Biochemist: The target is an ArgP/LysG family DNA-binding transcriptional regulator from Acinetobacter sp. SwsAc6.

Target sequence: MYTELFTPSFYTVNIATNADSLATWLLPSIKPCLTQHKIIAHFHVDDQSETHLLMQTGLVNASISAEPRAMQGCIAQPLGEMRYRLVANPEFVNTWFSQGLTREALTHAPAIIYNNKDQLHSNLLLQHFGLSPACYPHHVIPSSSAFAEAIFMGLGFGLVPDHQIEQRLKTGQLIDLMPKLNIEITLYWHHWKQQALALDQLTQHLLQHASENMNGAIK

Starting nanobody, numbered sequentially along the chain: QVQLQESGGGLVQAGGSLRLSCAASGRTSTLVAMGWFRQAPGKEREFVAAIDLKLGSTYDADSVKGRFAISRDNAKNTVYLQMNSLKPEDTAVYYCAAAVKYSSPVLEENYAYWGQGTQVTVSS

The two are predicted to dock like this:
Amino acid sequence: MYTELFTPSFYTVNIATNADSLATWLLPSIKPCLTQHKIIAHFHVDDQSETHLLMQTGLVNASISAEPRAMQGCIAQPLGEMRYRLVANPEFVNTWFSQGLTREALTHAPAIIYNNKDQLHSNLLLQHFGLSPACYPHHVIPSSSAFAEAIFMGLGFGLVPDHQIEQRLKTGQLIDLMPKLNIEITLYWHHWKQQALALDQLTQHLLQHASENMNGAIK
Amino acid sequence: QVQLQESGGGLVQAGGSLRLSCAASGRTSTLVAMGWFRQAPGKEREFVAAIDLKLGSTYDADSVKGRFAISRDNAKNTVYLQMNSLKPEDTAVYYCAAAVKYSSPVLEENYAYWGQGTQVTVSS
């Protein structure tokens, strides 16, 4: 009886994601699945409001998106909520917000935003202060890690995922500017109705585990 | 100048509760934070909890997390430390402190004003 030497080749999946998910909860959530089932991931980063559109181009097999509606031929399933805090380092607060988070201070203090497509910061300031982006200076830093580091060093203030800042908030190395406000986006897993076994395995794993990792639950 | 007056200390059995108060008077509009530190006999003074008087954030040390809660009244001149599930190791002199600049709330050198302290004793 001859048994052919079987070395299972890796199956490659292309996944569209927002930068913050890739920088925080996504890799820890899927590592066991990728390792166990010999899956290679190629990530394509875009804004969370548009990542599902990459499915149309054939560039990706699945996407993490803020869009709740699936396009024809796809399924969109909720993964959980990503929580953000509006933060600045103490020196920045002493310089710009010593009298509190006022409308006047917000017109002068440099904000940091991810890119011009990201409306999370602009909607927050419009809703709570009546300020549009034209009313305040802002840096545009389209990298999740560089964005966070710029805030840590005091270049500006901005919305950072809870996962990246929990310890710094705890020690006061960062100041939460709106501690009573719950700032969340809901993320959805978009995938084809018919997909390869590897994608089915990844899909089931994400649906089971994404929510617990998404908000920095540490044991 | 700002003056801080603690009250509410005393003797309590393990598992019990106490509520400490700190009243600030004087030029209190310059304050950005108030907090509590404690010093047990033979030990260094350690951070317990703090509250941001302008933005509302609270901070607590890991040793008291879930058991102690800092709060303030709406007049913003008095802060409270609610201490629940007290243990003998919580026995210490508790000091109120206040800061005029934003900085790390866990470092005592960042606080400009200090109260006289109030004794908390937790018996087993």

Structural biologist: Every structure and binding outcome here is computed, and none comes from a measurement.

Biochemist: In the first trial, where does the binder's Tyr59→Phe variant land relative to the starting design?

Structural biologist: Below it, in predicted binding. Tyr59, in CDR2, rests against target Gly172, and with phenylalanine the complex cannot be placed reliably. Only the hydroxyl is removed, so it may matter, although the starting contacts show no hydrogen bond to explain why.

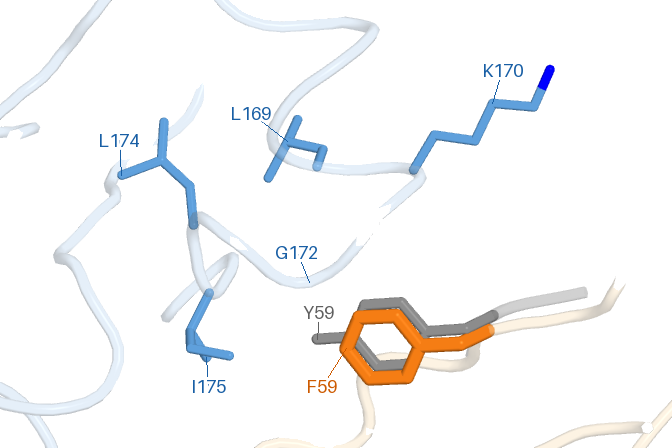
Tyr59→Phe near target Lys170, Gly172 and Leu174, with the old side chain gray, the new one orange and target residues blue. The close-ups each come from a single predicted structure, whose polar contacts are dashed; only those that persist from model to model count as bonds in the text.

Biochemist: How would you classify the effect of Leu55→Thr/Tyr59→Phe/Ser104→Arg on binding?

Structural biologist: Predicted binding decreases. The binder's Leu55, in CDR2, touches target Gly100 and Leu177, while Ser104, in CDR3, hydrogen-bonds to the backbone of target Thr171. The variant's position is uncertain. Threonine offers less hydrophobic surface, but Tyr59→Phe is already unfavorable alone, so the blame cannot be divided.

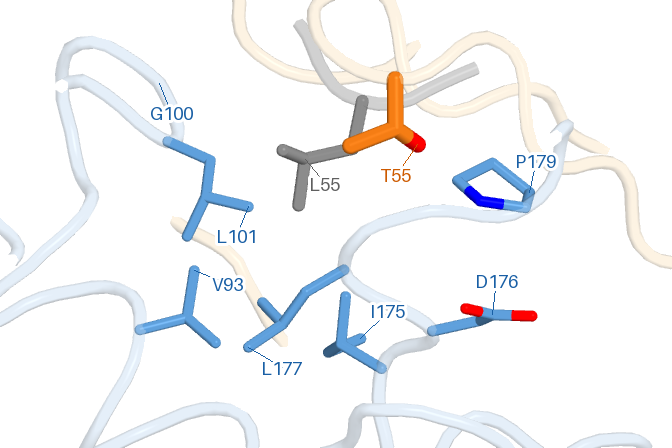
Leu55→Thr near target Gly100 and Leu177, with the variant laid onto the earlier design's pose.

Biochemist: If I introduce Lys54→Pro, does binding go down?

Structural biologist: Yes, it is predicted to drop, and no dependable binding arrangement emerges. The binder's Lys54 only grazes target Ser98 and Gly100, so lost contact explains little. Proline restricts the backbone and may distort CDR2.

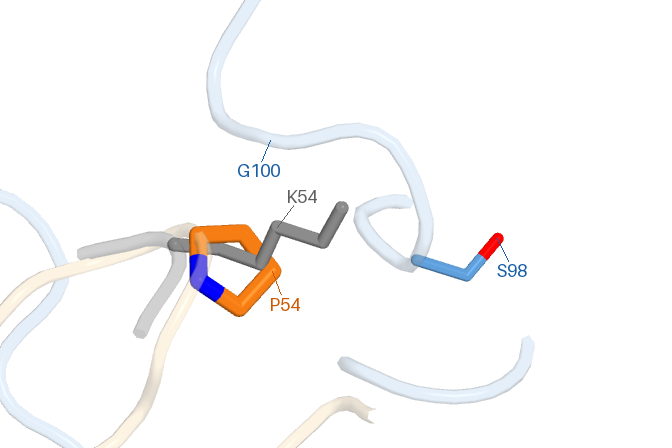
Lys54→Pro beside target Ser98 and Gly100.

Biochemist: After Ser57→Trp/Tyr59→Val/Tyr102→Trp, how well does this nanobody bind?

Structural biologist: Probably less well, by the prediction, which leaves its placement unresolved. Besides Tyr59, this alters Ser57 in CDR2, which hydrogen-bonds to the backbone of target Asp176 and touches Pro179. It also alters Tyr102 in CDR3, which lies against target Pro90, Val93, Asn94 and Ile175. Either tryptophan could crowd its site, but neither is tested alone.

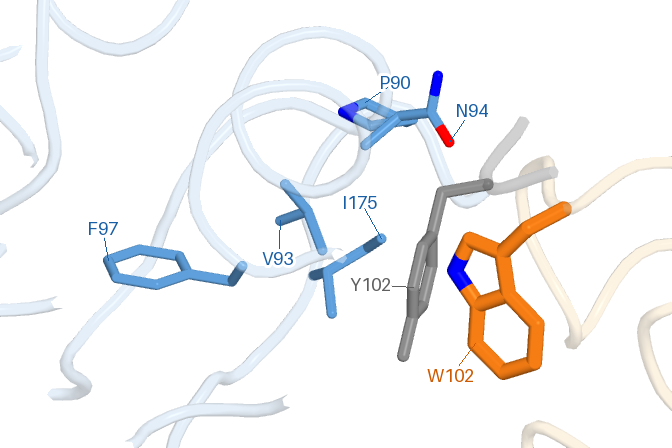
Tyr102→Trp among target Pro90, Val93, Asn94 and Ile175.

Biochemist: Where does Lys54→Ile/Tyr59→Asn/Ser103→Tyr land relative to the best design so far?

Structural biologist: Lower, as modelled, with no trustworthy view of the new contacts. The binder's Lys54 is peripheral, and Ser103 in CDR3 just brushes target Pro90 and Gly172. Losing the Tyr59 ring is a plausible cause, though the other changes may contribute.

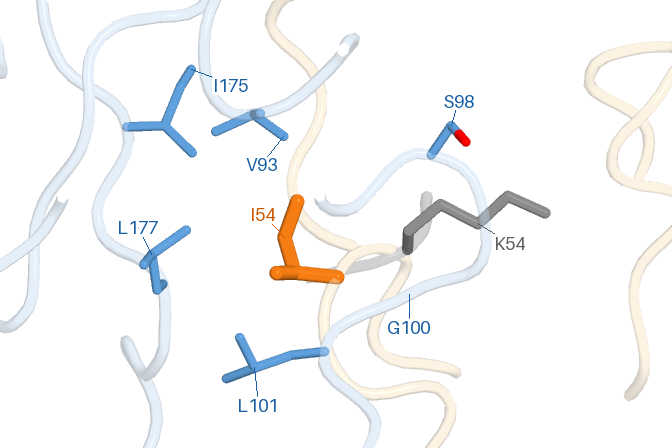
Lys54→Ile near target Ser98 and Gly100.

Biochemist: Is binding increased, decreased or unchanged with Ser104→Arg alone?

Structural biologist: Essentially unchanged in the prediction. The serine's hydrogen bond to the backbone of target Thr171 gives way to arginine lying against target Gln173. That bond seems replaceable, but the change is not kept.

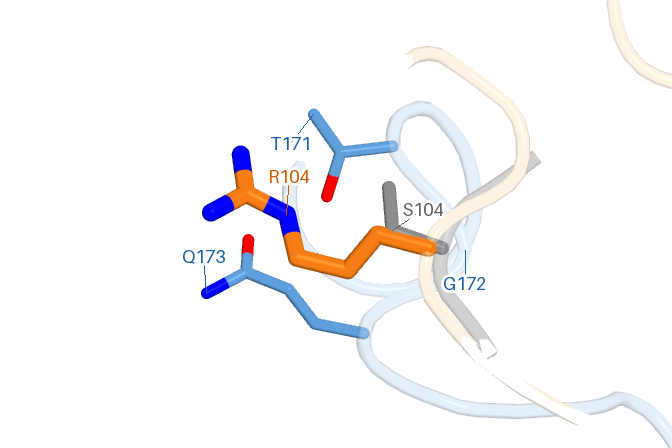
Ser104→Arg beside target Thr171, Gly172 and Gln173.

Biochemist: Does binding fall if I introduce Thr30→Ile?

Structural biologist: No, it is expected to hold steady. Neither residue at this CDR1 position makes lasting contact with the target, so the extra hydrophobic surface presumably has no partner. We still carry the starting design.

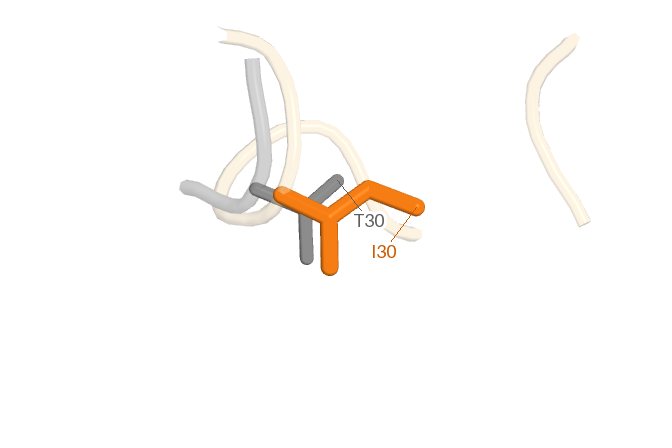
Thr30→Ile, with no target residue close enough to be drawn.

Biochemist: How well does it bind after Tyr102→Phe/Ser103→Ile/Pro105→Ala?

Structural biologist: Less well, the prediction suggests, and its position on the target becomes doubtful. These CDR3 changes remove the hydroxyl at 102, add bulk at 103 and replace the proline that touches target Gly172. Together they might reshape the loop, but no single one can be blamed.

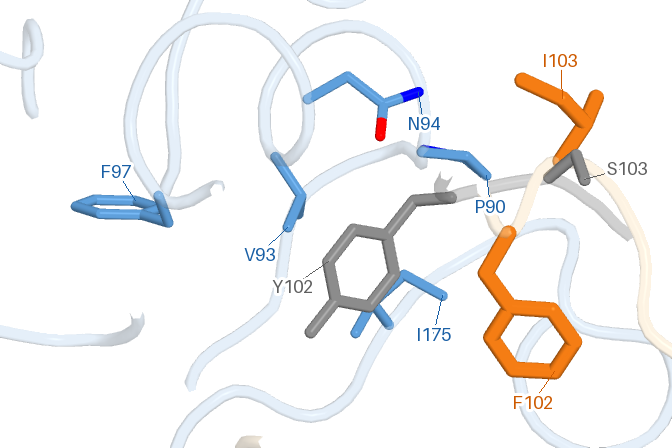
Tyr102→Phe/Ser103→Ile near target Pro90, Val93 and Asn94, with the variant laid onto the earlier design's pose.

Biochemist: Where does Tyr102→Ser stand against the best design so far?

Structural biologist: Below it in predicted binding, without a reliable placement. The binder's Tyr102 covers target helix residues Pro90, Val93 and Asn94, plus loop residue Ile175, and its backbone hydrogen-bonds to Asn94. Serine could in principle keep that bond, so the missing ring is the likelier problem.

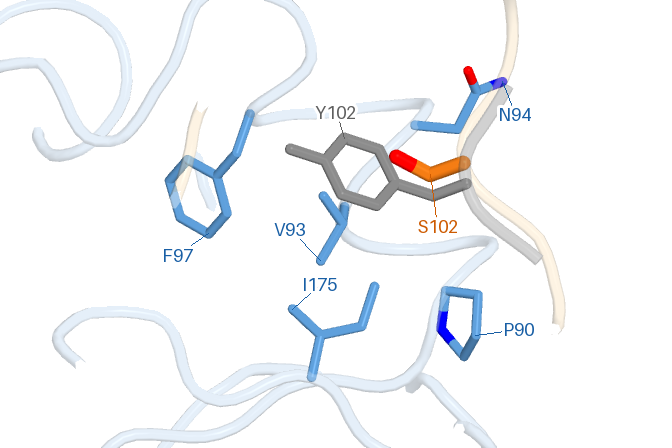
Tyr102→Ser facing target Pro90, Val93, Asn94 and Ile175.

Biochemist: How do you classify the effect of Leu55→Phe?

Structural biologist: A large increase in predicted binding. Leucine reaches only target Gly100 and Leu177, whereas phenylalanine keeps both and adds Val93, Leu101 and Ile175. The broader ring appears to fill this hydrophobic patch more completely. That seems to outweigh the binder's Ser57 losing its hydrogen bond to target Asp176 and its contact with Pro179. This becomes the best design so far.

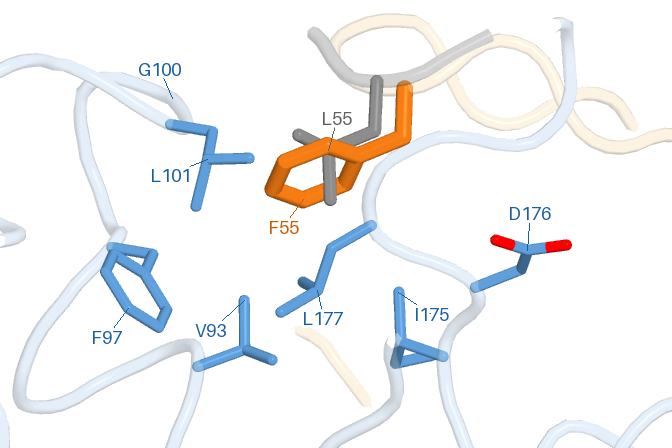
Leu55→Phe among target Val93, Gly100, Leu101, Ile175 and Leu177.

Biochemist: If I add Thr30→Lys to that, does binding go down?

Structural biologist: No, computed binding stays about level. Like threonine and isoleucine, lysine finds no stable partner on the target from here, so its charge seems to matter little. Thr30 stays.

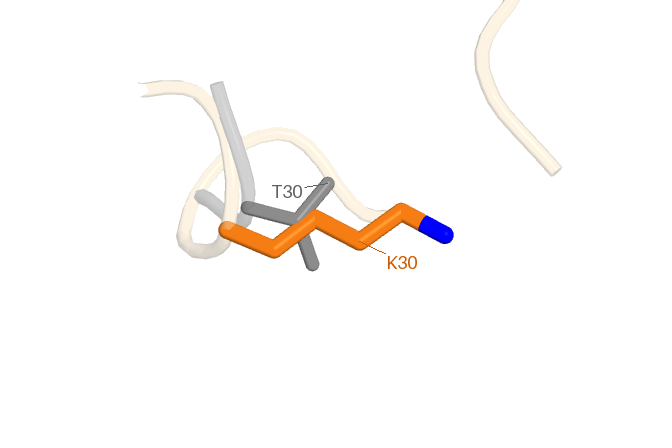
Thr30→Lys, with no target residue near enough to show.

Biochemist: And how well does it bind after Tyr59→Leu?

Structural biologist: Probably less well than before, as modelled. The binder's Tyr59 now lies against target Lys170 and Gly172, and leucine keeps only Lys170. Its Phe55 gains contact with target Phe97 and its Ser57 regains Pro179, apparently without compensating. Since phenylalanine also falls short, this site seems to want both ring and hydroxyl.

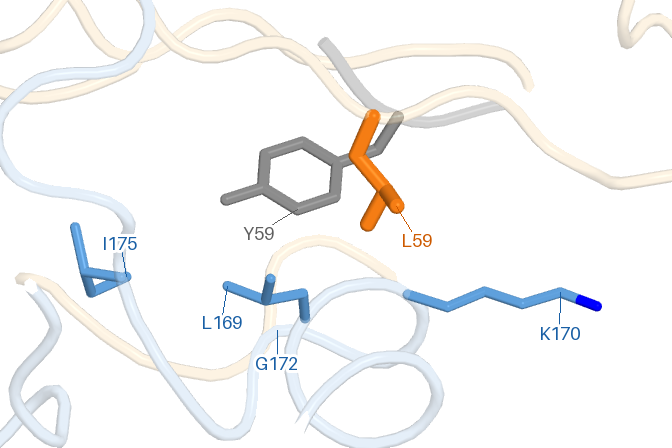
Tyr59→Leu beside target Leu169, Lys170 and Gly172.

Biochemist: Where does Ala33→Gly/Asp52→Tyr/Lys54→Arg land?

Structural biologist: Above the best design so far in predicted binding, so all three changes carry forward. In CDR2, Asp52 hardly reaches target Ile175, while tyrosine settles against it, a more natural partner for a hydrophobic side chain. Arg54 lies along target Gln99 and Gly100, where lysine only skimmed Ser98. Position 33, in CDR1, has no persistent target contact either way.

The binder's Ser57 also recovers its contact with target Pro179 and its hydrogen bond to the Asp176 backbone, and Tyr59 gains one to the backbone of target Leu174. CDR2 may be seated better overall, but the credit belongs to the set.

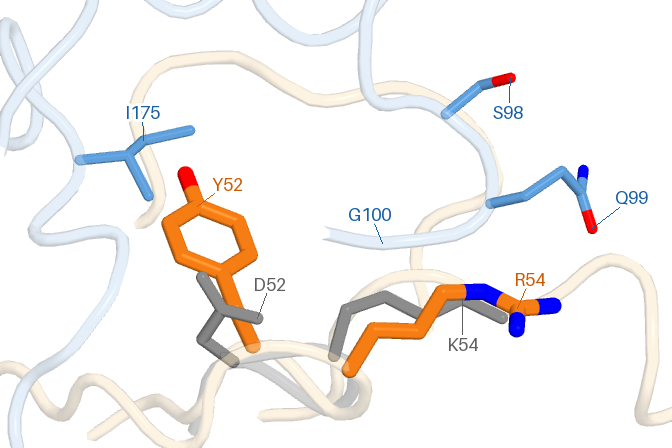
Lys54→Arg and Asp52→Tyr near target Gln99, Gly100 and Ile175.

Biochemist: Does Thr30→Lys/Val32→Thr/Val100→Ile increase binding, decrease it or leave it unchanged?

Structural biologist: It leaves predicted binding about the same. These binder positions, two in CDR1 and one in CDR3, do not consistently meet the target before or after. The binder's Phe55 picks up target Phe97 with no evident benefit, and the changes are not retained.

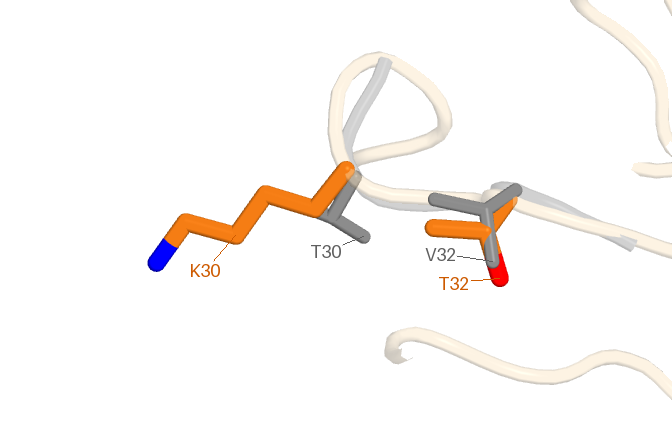
Thr30→Lys and Val32→Thr, with no target residue close enough to be drawn.

Biochemist: If I introduce Ser57→Thr/Tyr59→Asp/Tyr102→Thr, does binding drop?

Structural biologist: Yes, steeply in the prediction, and the complex has no well-defined arrangement. The binder loses the Tyr59 ring against target Leu169 and Gly172, and the Tyr102 ring against the helix around target Val93. Threonine also adds a branch beside target Asp176. Removing both rings probably costs a lot, though the shares cannot be separated.

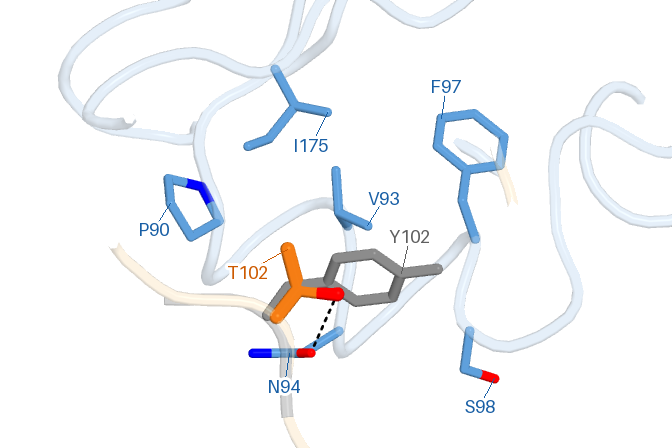
Tyr102→Thr facing target Pro90, Val93, Asn94 and Ile175.

Biochemist: After Ser57→Met, how well does it bind?

Structural biologist: Much less well, according to the prediction. Methionine still touches target Asp176 and Pro179 and adds Ile175, but the hydrogen bond to the Asp176 backbone disappears. The binder's Tyr59 and Ser104 also lose their bonds to the backbones of target Leu174 and Thr171, and its Pro105 leaves target Gly172. The longer side chain may shift the whole binder, so one added contact costs several others.

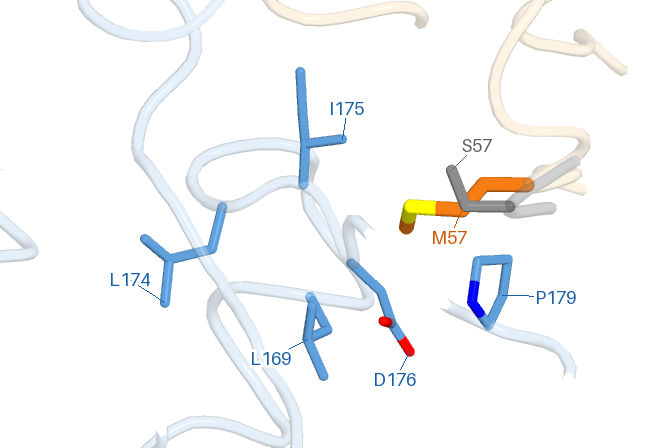
Ser57→Met beside target Ile175, Asp176 and Pro179.

Biochemist: Which design is best overall?

Structural biologist: The one carrying Ala33→Gly/Asp52→Tyr/Lys54→Arg/Leu55→Phe. It is predicted to bind far better than the start, with a confidently modelled interface.

Its sequence: QVQLQESGGGLVQAGGSLRLSCAASGRTSTLVGMGWFRQAPGKEREFVAAIYLRFGSTYDADSVKGRFAISRDNAKNTVYLQMNSLKPEDTAVYYCAAAVKYSSPVLEENYAYWGQGTQVTVSS

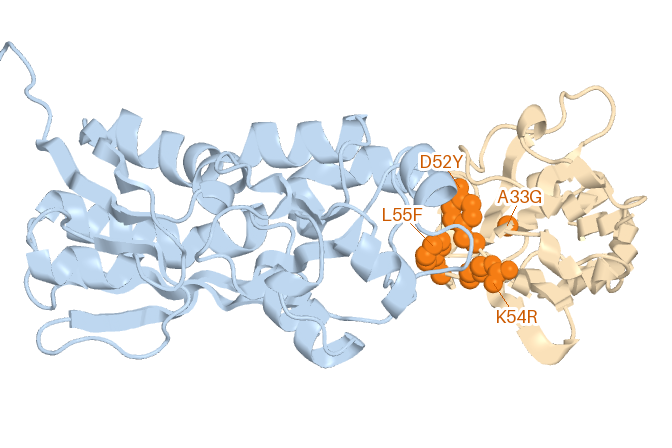
The whole final complex, with the target pale blue, the binder pale orange and side chains that differ from the start as orange spheres.

Biochemist: What does this target want from a binder?

Structural biologist: The predictions favor aromatic side chains over its hydrophobic surface. The clearest case is the binder's Phe55, against target Val93, Gly100, Leu101, Ile175 and Leu177. They also favor keeping Tyr102 against the helix bearing target Pro90, Val93 and Asn94. Tyr52 on target Ile175 and Arg54 along target Gln99 and Gly100 are supported only as a set with Gly33.

Along the target's backbone, they favor the binder's small, polar Ser57 bonding to Asp176 and its Tyr59 bonding to Leu174. Binder Asp62 forms a salt bridge with target Lys170, while binder Arg72 sits near the like charge of target Lys180, but neither framework position is tested.

Binder positions 30, 32, 100 and 104 tolerate the changes tried, without gain. The predictions argue against proline at 54, a long hydrophobic side chain at 57, replacing Tyr59, or shrinking Tyr102 to a small polar residue.